A helical minibinder against Q56419

Our starting design was a 104-residue minibinder with four helices. It sat with its second, third and fourth helices against the target, the protein with UniProt accession Q56419. Every structure and outcome here was a computed prediction, and none was measured in an experiment.

Target sequence: MEGRTLEEVQEEVFKRHGVLVPKKELEDLAKALEEAGLLLTEKVEARLKEEEEKLKRERPMRLAGLSYPEGEREARAFLEAFRASYPGEGEEARVLLMPHLEPSRVPEVYGAALAALEKTPPPERIYLVGVAHRPLKEKAAALPVPFQTPFGPALPDLPALQALDALLPFELFNTPLAFREEHSLELPLFFLKGRFPEARVLPLLVARRSPELGEALKVVLRDFPGLLVLAVDLSHVGPRFGDTPLTRTLAEEARRRDLGFLERLAEGEPEAALAFLGANPTRIDGVEVVASLLPLLRERKGKVLAHRLDLEAPTLSAVGAGTLVL

Starting binder sequence: SMEEKIRELAEKLAKLAQELAELAAQGEDPEELEKKMEEFIRVVLELYELTKEMNNPEAEYWLEMTIELVWEFLDAFREGNVEDAVELLMYIAEAAEMLAEALS

The two are predicted to dock like this:
């Protein structure tokens, strides 16, 4: 029952992954927690309760001034610069797969999404499906409130959201706090709202595969037509993601894996795309979203517009990003 | 079995995360906080070492969530955001409980 010491485990993990959590950092953290004092838990709980109540009314911008400009004029110039970073033409999308990675890291991938939106008739609504980065109470969630953007509020499509909730075996509006800092919705929404200022939005998060969500969305989309956006990243490789340090060989494998996945989706074969990944040890961020939405992806053919495997030299890690139209 | 070992480590991690949040809130014993923090990181690293061989998609999801939350927790500390660090301990406890449940 007695396990290895911290030092013993740390040595083994370092040999395999090159990851180390220095004991000095643990000492500094313990000291900082001590200095915070006796009421910290009550203070945190009170703050979370207050923020949850605010999220029942609106979702404020969290990344303005960090990932995109806060002012509307500057934000429009930002969109134009991103479109210019992709020299190609887009194609009309009924389904758009786009990244949620920091925009400055993959500008031409977001530019390809903008090119697709240029070819897409303005939709009445956008089904924006991101990846939950906090625990959800259920497999998926939505937040039926305005999301603030530099282009004005993105208004929720309440009738479509209510129809979706009614078809699910769980309450759709279940974890407001999970949306508070969720960049997989906020970053794509900036680009979508900038291009389609009149579209309403269904802001959705997937935590775990939910076949029920895909079946329900197929029904809702019949009655409430719109643009479906999968806001997902692709391969996650390297120590930041629990993997070995990135090598040139591993990077090439990750790139081939991303493209093979996207190409199978583009052939209208989402089950084949998932099977292509198989028991593959390399993570793909959007697998849970694709696996949930199979009924909406089957037999829908399209085109891969862009891909980049973005390298993080300091962490010896990488993240794949792509743009796919169906 | 390997899944049983991972489940036991996940249950231990959830308890440690809750205890760290409680000790931080009380602010009483720096030596006890340091010991709990060391044990917390040790258990995280043991889970990290074992999980590449897991063939359970739901458990893999919760483990990945747990690892990412731990990195965010360390980042919050490095930025001096102690309130955020305590909040992240609460999320880590929840994710680790879900990992243990996925393996039950």
């Amino acid at each position: 029952m007695e396990g290895r010491t911290l030092e013993e485990v740390q040595e083994e993990v370092f040999k395999r992954h090159g990851v180390l959590v220095p004991k000095k950092e643990l000492e500094d953290l313990a000291k900082a927690l001590e200095e915070a004092g006796l009421l910290l838990t009550e203070k945190v709980e009170a703050r979370l309760k207050e923020e949850e109540e605010k999220l029942k009314r609106e979702r404020p911008m969290r990344l303005a001034g960090l990932s995109y400009p806060e002012g509307e004029r500057e934000a429009r110039a930002f969109l134009e610069a991103f479109r210019a970073s992709y020299p190609g033409e887009g194609e009309e999308a009924r389904v758009l797969l786009m990244p949620h990675l920091e925009p400055s890291r993959v500008p031409e991938v977001y530019g390809a999404a903008l090119a697709a939106l240029e070819k897409t008739p303005p939709p009445e609504r956008i089904y924006l499906v991101g990846v939950a980065h906090r625990p959800l109470k259920e497999k998926a969630a939505a937040l039926p409130v305005p999301f603030q953007t530099p282009f004005g509020p993105a208004l929720p499509d309440l009738p479509a959201l209510q129809a979706l909730d009614a078809l699910l075996p769980f309450e759709l509006f279940n974890t407001p706090l999970a949306f508070r800092e969720e960049h997989s919705l906020e970053l794509p929404l900036f680009f979508l709202k900038g291009r389609f200022p009149e579209a309403r939005v269904l802001p959705l998060l997937v935590a775990r595969r939910s076949p029920e969500l895909g079946e329900a969305l197929k029904v809702v989309l019949r009655d409430f037509p719109g643009l479906l956006v999968l806001a997902v990243d692709l391969s996650h490789v390297g120590p930041r993601f629990g993997d070995t340090p990135l090598t040139r060989t591993l990077a090439e494998e990750a790139r081939r894996r991303d493209l093979g996945f996207l190409e199978r989706l583009a052939e209208g074969e989402p089950e084949a795309a998932l099977a292509f990944l198989g028991a593959n040890p390399t993570r793909i961020d959007g697998v849970e979203v694709v696996a949930s939405l199979l009924p909406l992806l089957r037999e829908r053919k399209g085109k891969v517009l862009a891909h980049r495997l973005d390298l993080e030299a300091p962490t010896l890690s990488a993240v794949g990003a792509g743009t796919l139209v169906l | 079995s390997m899944e049983e070992k991972i489940r036991e480590l996940a249950e231990k991690l959830a308890k440690l995360a809750q205890e760290l949040a409680e000790l931080a809130a009380q602010g009483e014993d720096p030596e006890e906080l340091e010991k709990k923090m060391e044990e917390f990181i040790r258990v995280v690293l043991e889970l990290y070492e074992l999980t590449k061989e897991m063939n359970n998609p739901e458990a893999e999801y919760w483990l990945e969530m747990t690892i990412e939350l731990v990195w965010e927790f360390l980042d919050a500390f490095r930025e001096g955001n102690v309130e955020d660090a305590v909040e992240l301990l609460m999320y880590i406890a929840e994710a680790a409980e879900m990992l243990a449940e996925a393996l039950s």

The binder's second helix laid Met37, Ile41, Leu45 and Tyr48 along a largely hydrophobic surface near the start of the target chain. Its third helix met target loops around Arg134, Arg208 and Arg283. Its fourth covered the target's Leu40 and Val44 and offered acidic side chains to Lys43, Arg47 and Arg180. Each set of binder mutations was made on the best design so far and compared with it.

1. Leu33→Ile/Met37→Leu/Thr51→Asp outperformed the starting design in silico, and all three mutations were kept. On the second helix, Leu33 had rested on the target's Glu34, and isoleucine also reached the target's Ala30 and Leu33. Leu37 kept methionine's contact with target Leu29 and added Leu26 and Ala30. Loop position 51 had no lasting partner either way. Fuller hydrophobic packing was a plausible cause, though no single mutation could be credited.

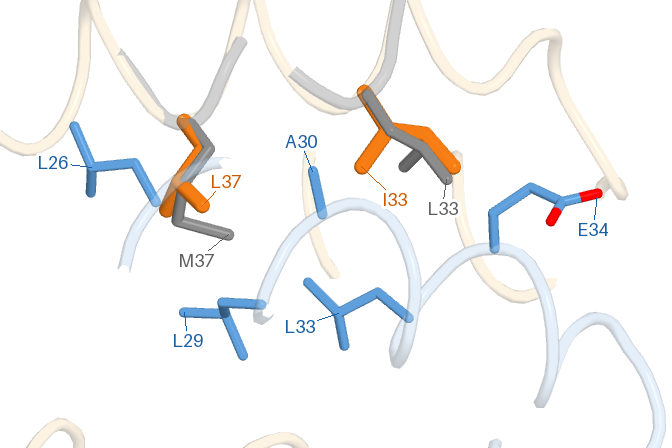
Met37→Leu and Leu33→Ile, with old side chains in gray, new ones in orange, and the target's Leu26, Leu29, Ala30, Leu33 and Glu34 in blue. These views use one predicted model apiece and draw its polar contacts as dashes; some don't hold up in repeat predictions, and the text doesn't count them.

2. Ala25→Gly/Gln26→Asp/Lys52→Arg ranked about level with design 1 and was set aside. Gly25 and Asp26, in a binder loop, only grazed the target's Leu38. Where Lys52 had brushed target Gly242 and Arg283, arginine made a hydrogen bond to the Phe241 backbone and a salt bridge with Asp243. Some packing was lost elsewhere, which may have offset those additions.

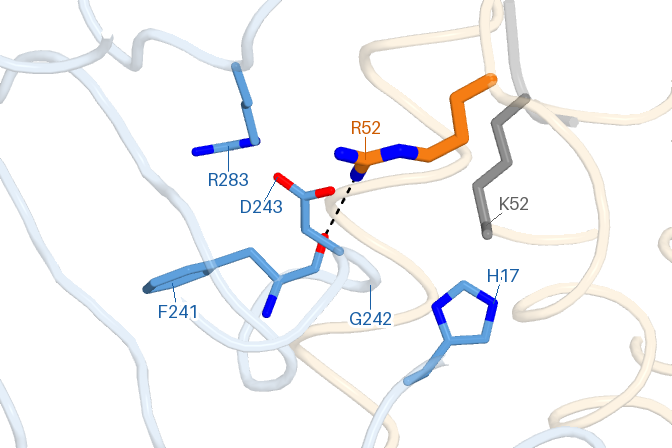
Lys52→Arg beside the target's His17, Phe241, Gly242, Asp243 and Arg283.

3. Glu49→Asp left the ranking essentially unchanged, so design 1 stood. The shorter acid, on the second helix, preserved the salt bridge to target Arg4 and the contact with Val13, and it also paired with Arg16. This basic patch seemed to accept either length of side chain.

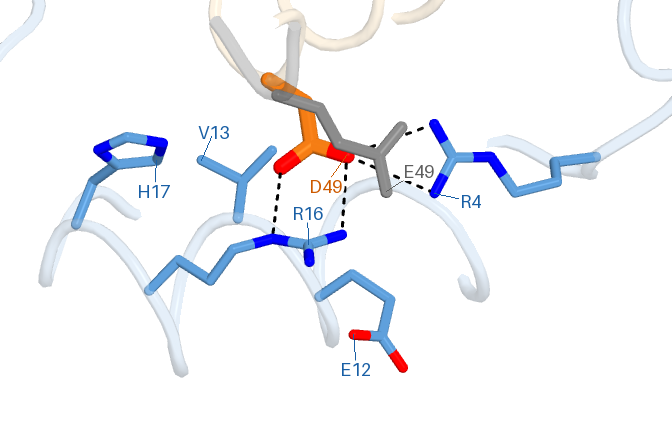
Glu49→Asp among the target's Arg4, Glu12, Val13, Arg16 and His17.

4. Glu64→Gln/Met98→Arg also roughly tied with design 1 and was not kept. On the third helix, Gln64 gave up glutamate's salt bridge to target Arg283, but stayed against that residue and hydrogen-bonded to the Phe241 backbone. On the fourth, Met98 had lacked a stable contact, while arginine bonded to the backbone of target Leu136 and brought its positive charge near Arg208. Each mutation may have cost about what it gained.

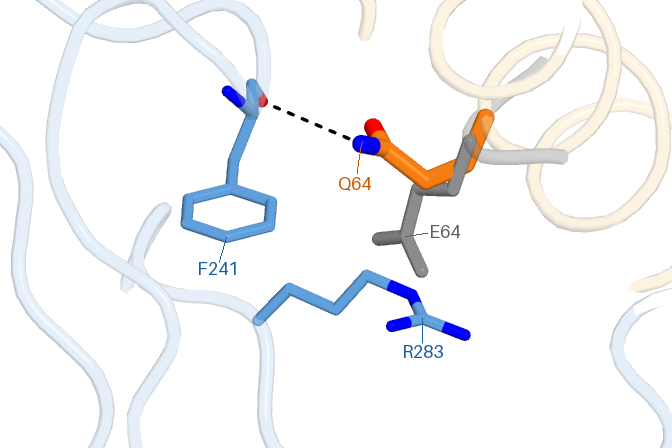
Glu64→Gln with the target's Phe241 and Arg283.

5. Lys52→Arg/Glu64→Gln/Leu74→Met ranked slightly higher and became the best design so far. Gln64 again traded the salt bridge with target Arg283 for a hydrogen bond to the Phe241 backbone; an amide can donate such a bond, as a carboxylate cannot. Arg52 merely skimmed target Gly242. Met74, on the third helix, brushed target Val21 as leucine had, along with Glu25. Only the methionine had not been tried before, but it was never tested alone, and the contacts did not clearly explain the small gain.

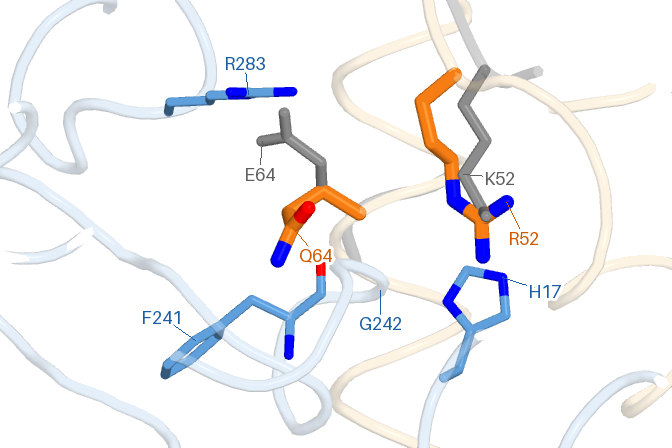
Lys52→Arg and Glu64→Gln near the target's His17, Phe241, Gly242 and Arg283.

6. Ala25→Ile/Tyr48→Trp/Leu88→Gln underperformed design 5 in silico and was dropped. Tyr48 had nestled among the target's Val13, His17, Val19 and Gly242, with hydrogen bonds to His17 and the Pro239 backbone. Tryptophan lost both bonds and made one to the Gly242 backbone, while the binder's Trp71 lost its own hold on Pro239. Ile25 gained a backbone hydrogen bond with target Leu38, and position 88 remained at the fringe of target Arg134. The larger ring may have disturbed the fit against the Pro239 loop, although the other mutations could have contributed.

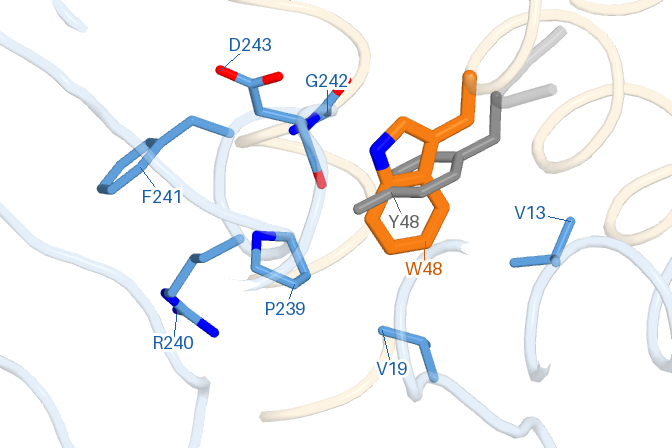
Tyr48→Trp with the target's Val13, Val19 and the loop from Pro239 to Asp243.

7. With Ala25→Gly/Glu34→Lys/Met54→Lys/Glu60→Asp, the ranking hardly moved, and design 5 remained the best. The binder's Glu34 had sat near another acid, target Glu27, and lysine turned that pairing into a salt bridge. Gly25 made a backbone hydrogen bond with target Leu38. However, the previously free position 54 now put a positive charge near target Arg283, and Asp60 lost glutamate's faint contacts. These effects may have cancelled.

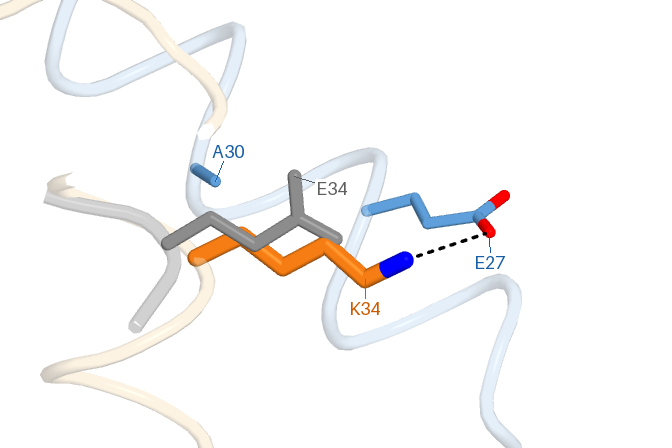
Glu34→Lys beside the target's Glu27 and Ala30.

8. Ala25→Gly/Glu34→Lys/Ser104→Asp likewise ranked alongside design 5 and went no further. Lys34 again bridged to target Glu27, but it also approached target Lys23, whose salt bridge with the binder's Glu38 disappeared. Neither Gly25 nor the terminal Asp104 held on to the target. On a surface of mixed charge, reversing one residue may simply exchange one repulsion for another.

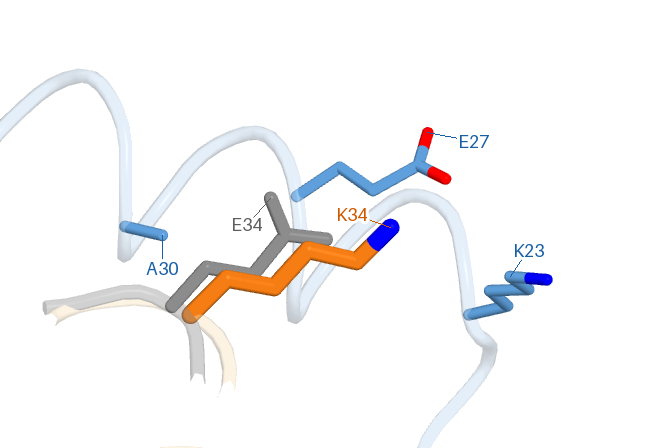
Glu34→Lys with the target's Lys23, Glu27 and Ala30.

9. Ala25→Gly/Ile33→Leu/Glu34→Lys/Asp84→Lys ranked better than design 5, and all four mutations were carried forward. Where alanine had made only glancing contacts, Gly25 formed a backbone-to-backbone hydrogen bond with target Leu39, perhaps helped by glycine's flexibility. Lys34 paired with target Glu27. The restored leucine at 33 kept the target's Ala30 and Glu34 but let go of its Leu33. On the fourth helix, position 84 switched its salt bridge from target Arg47 to Glu181, while coming near the positive Arg134 and Arg180. Gly25 and Lys34 had already appeared together without a gain, so the benefit may have depended on the combination.

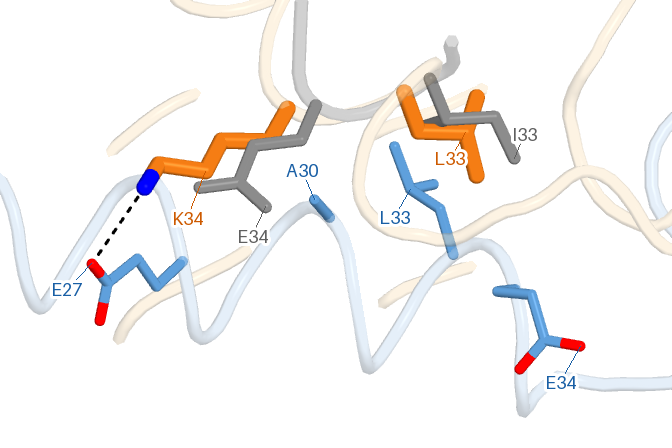
Ile33→Leu and Glu34→Lys against the target's Glu27, Ala30, Leu33 and Glu34.

10. Lys84→Asp, a single reversal, ranked about the same as design 9, and the lysine stayed. Aspartate lost the bridge to target Glu181, escaped the nearby like charges and only brushed Arg47. Lys84 therefore did not seem necessary for the preceding gain, perhaps because its attraction and repulsions balanced.

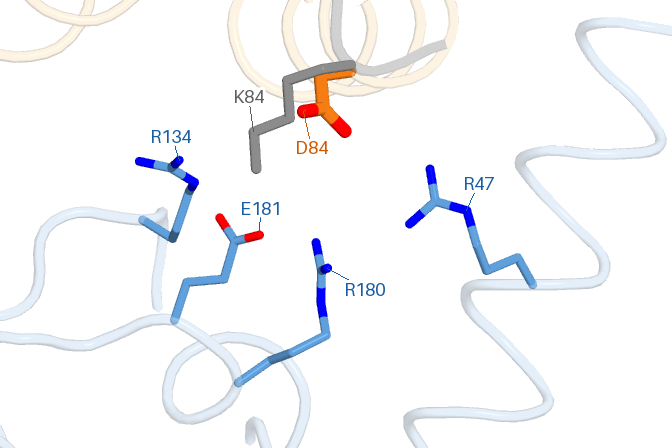
Lys84→Asp among the target's Arg47, Arg134, Arg180 and Glu181.

11. Val44→Phe/Met54→Lys/Met98→Arg made no real difference to the ranking and was discarded. None of these binder positions had been steadily engaged, and Phe44 still found no partner. Lys54 lay against target Ala279 and hydrogen-bonded to Asn280, but again sat near Arg283, while Arg98 just reached target Leu136. The added contacts may have been too peripheral to matter.

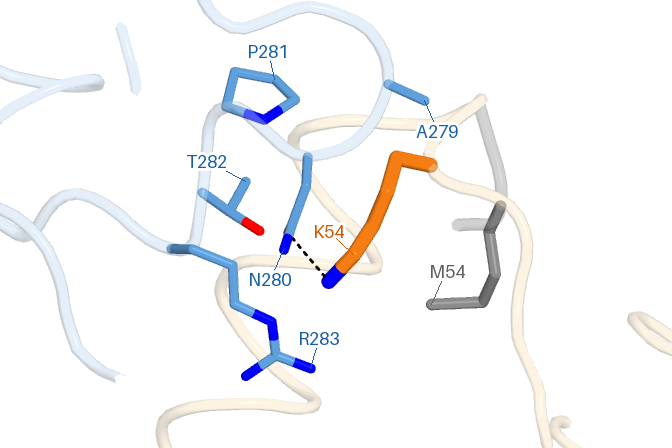
Met54→Lys beside the target stretch from Ala279 to Arg283.

12. Tyr61→His performed on a par with design 9 in silico, so tyrosine was retained. Both rings, on the third helix, lay against the target's Ala207 and Arg208, and histidine added a hydrogen bond to the Ala207 backbone. Either ring appeared adequate, with no evident reward for the extra bond.

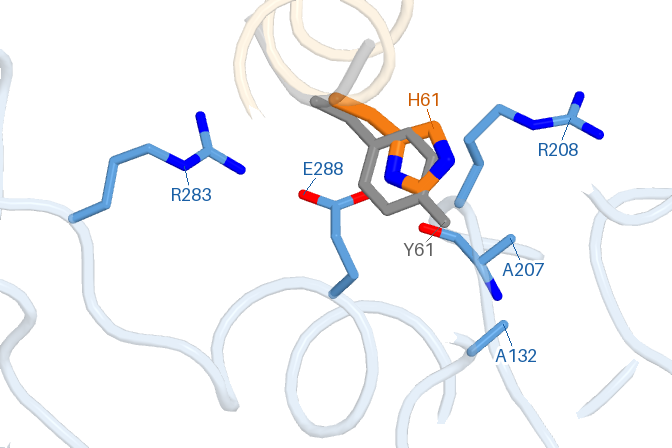
Tyr61→His with target residues including Ala132, Ala207 and Arg208.

13. Asp75→His ranked neither clearly higher nor lower, leaving design 9 in place. The aspartate on the third helix had formed a salt bridge with target Arg240, whereas histidine made no persistent contact. That bridge seemed dispensable, as ion pairs often are when water competes for them.

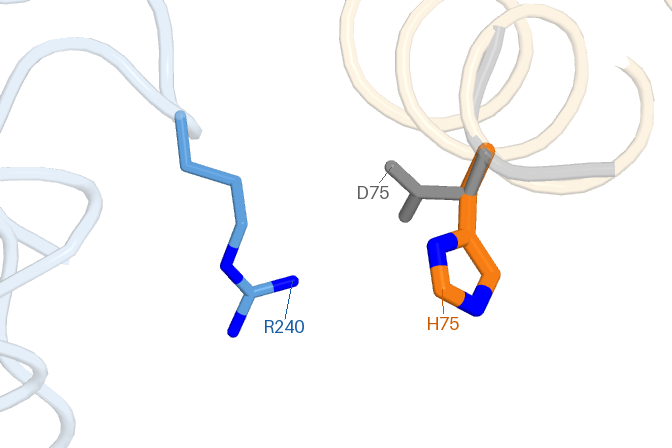
Asp75→His and the target's Arg240.

14. Leu33→Ile came out about even with design 9 and was not adopted. The branched side chain stayed on the target's Glu34 and shifted from its Ala30 to its Leu33. Both isomers seemed to suit this spot, which argued against position 33 alone explaining the gain in design 1 or design 9.

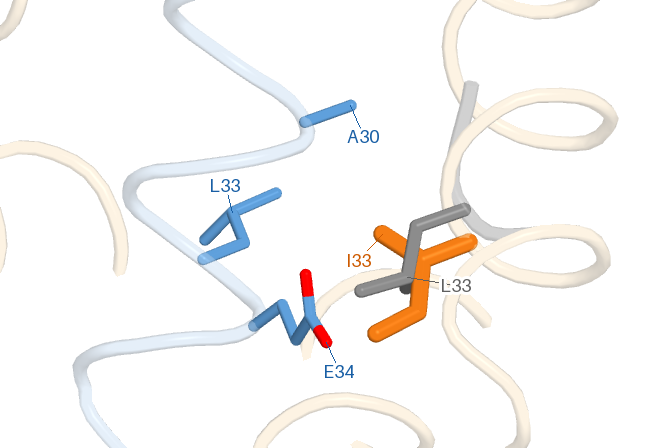
Leu33→Ile against the target's Ala30, Leu33 and Glu34.

Design 9 was the best overall. It ranked far better than the start, and its interface was predicted with confidence. Its net mutations were Ala25→Gly/Glu34→Lys/Met37→Leu/Thr51→Asp/Lys52→Arg/Glu64→Gln/Leu74→Met/Asp84→Lys.

Final binder sequence: SMEEKIRELAEKLAKLAQELAELAGQGEDPEELKKKLEEFIRVVLELYELDREMNNPEAEYWLQMTIELVWEFMDAFREGNVEKAVELLMYIAEAAEMLAEALS

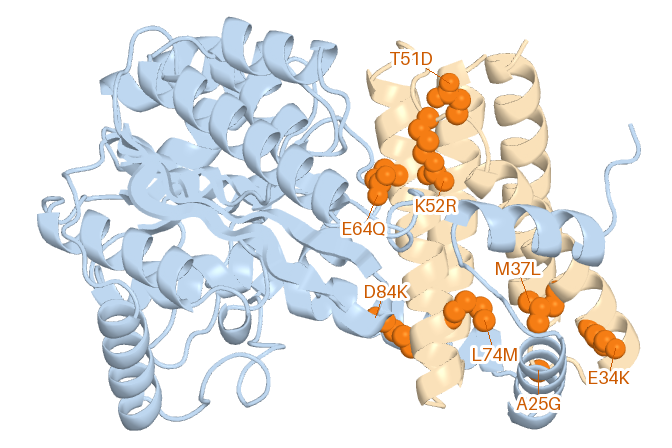
The whole final complex, with the target in pale blue, the binder in pale orange and side chains that differ from the start as orange spheres.

So what did this target want from a binder? The predictions favored a hydrophobic face on the second helix, with leucine or isoleucine at 33, leucine at 37 and tyrosine at 48. The binder's Ile41 and Leu45 completed that face. Its Trp62, Met65 and Tyr91 gathered around target Pro135, Trp71 held the Pro239 loop, and Val86 and Met90 covered target Val44. Binder acids at 58, 72, 83 and 87 met target arginines. These supporting positions were never varied, so their importance was inferred from modelled contacts alone.

The favored combination also included a flexible glycine at 25, a lysine at 34 facing target Glu27 and a neutral amide at 64, none shown to help by itself. There was latitude at 49, 61, 75 and 84, where gaining or losing a polar contact scarcely mattered. The predictions gave no reason to add positive charge at 54 or 98, near target arginines, and their clearest warning was against the combination that put a bulkier tryptophan at 48 alongside Ile25 and Gln88.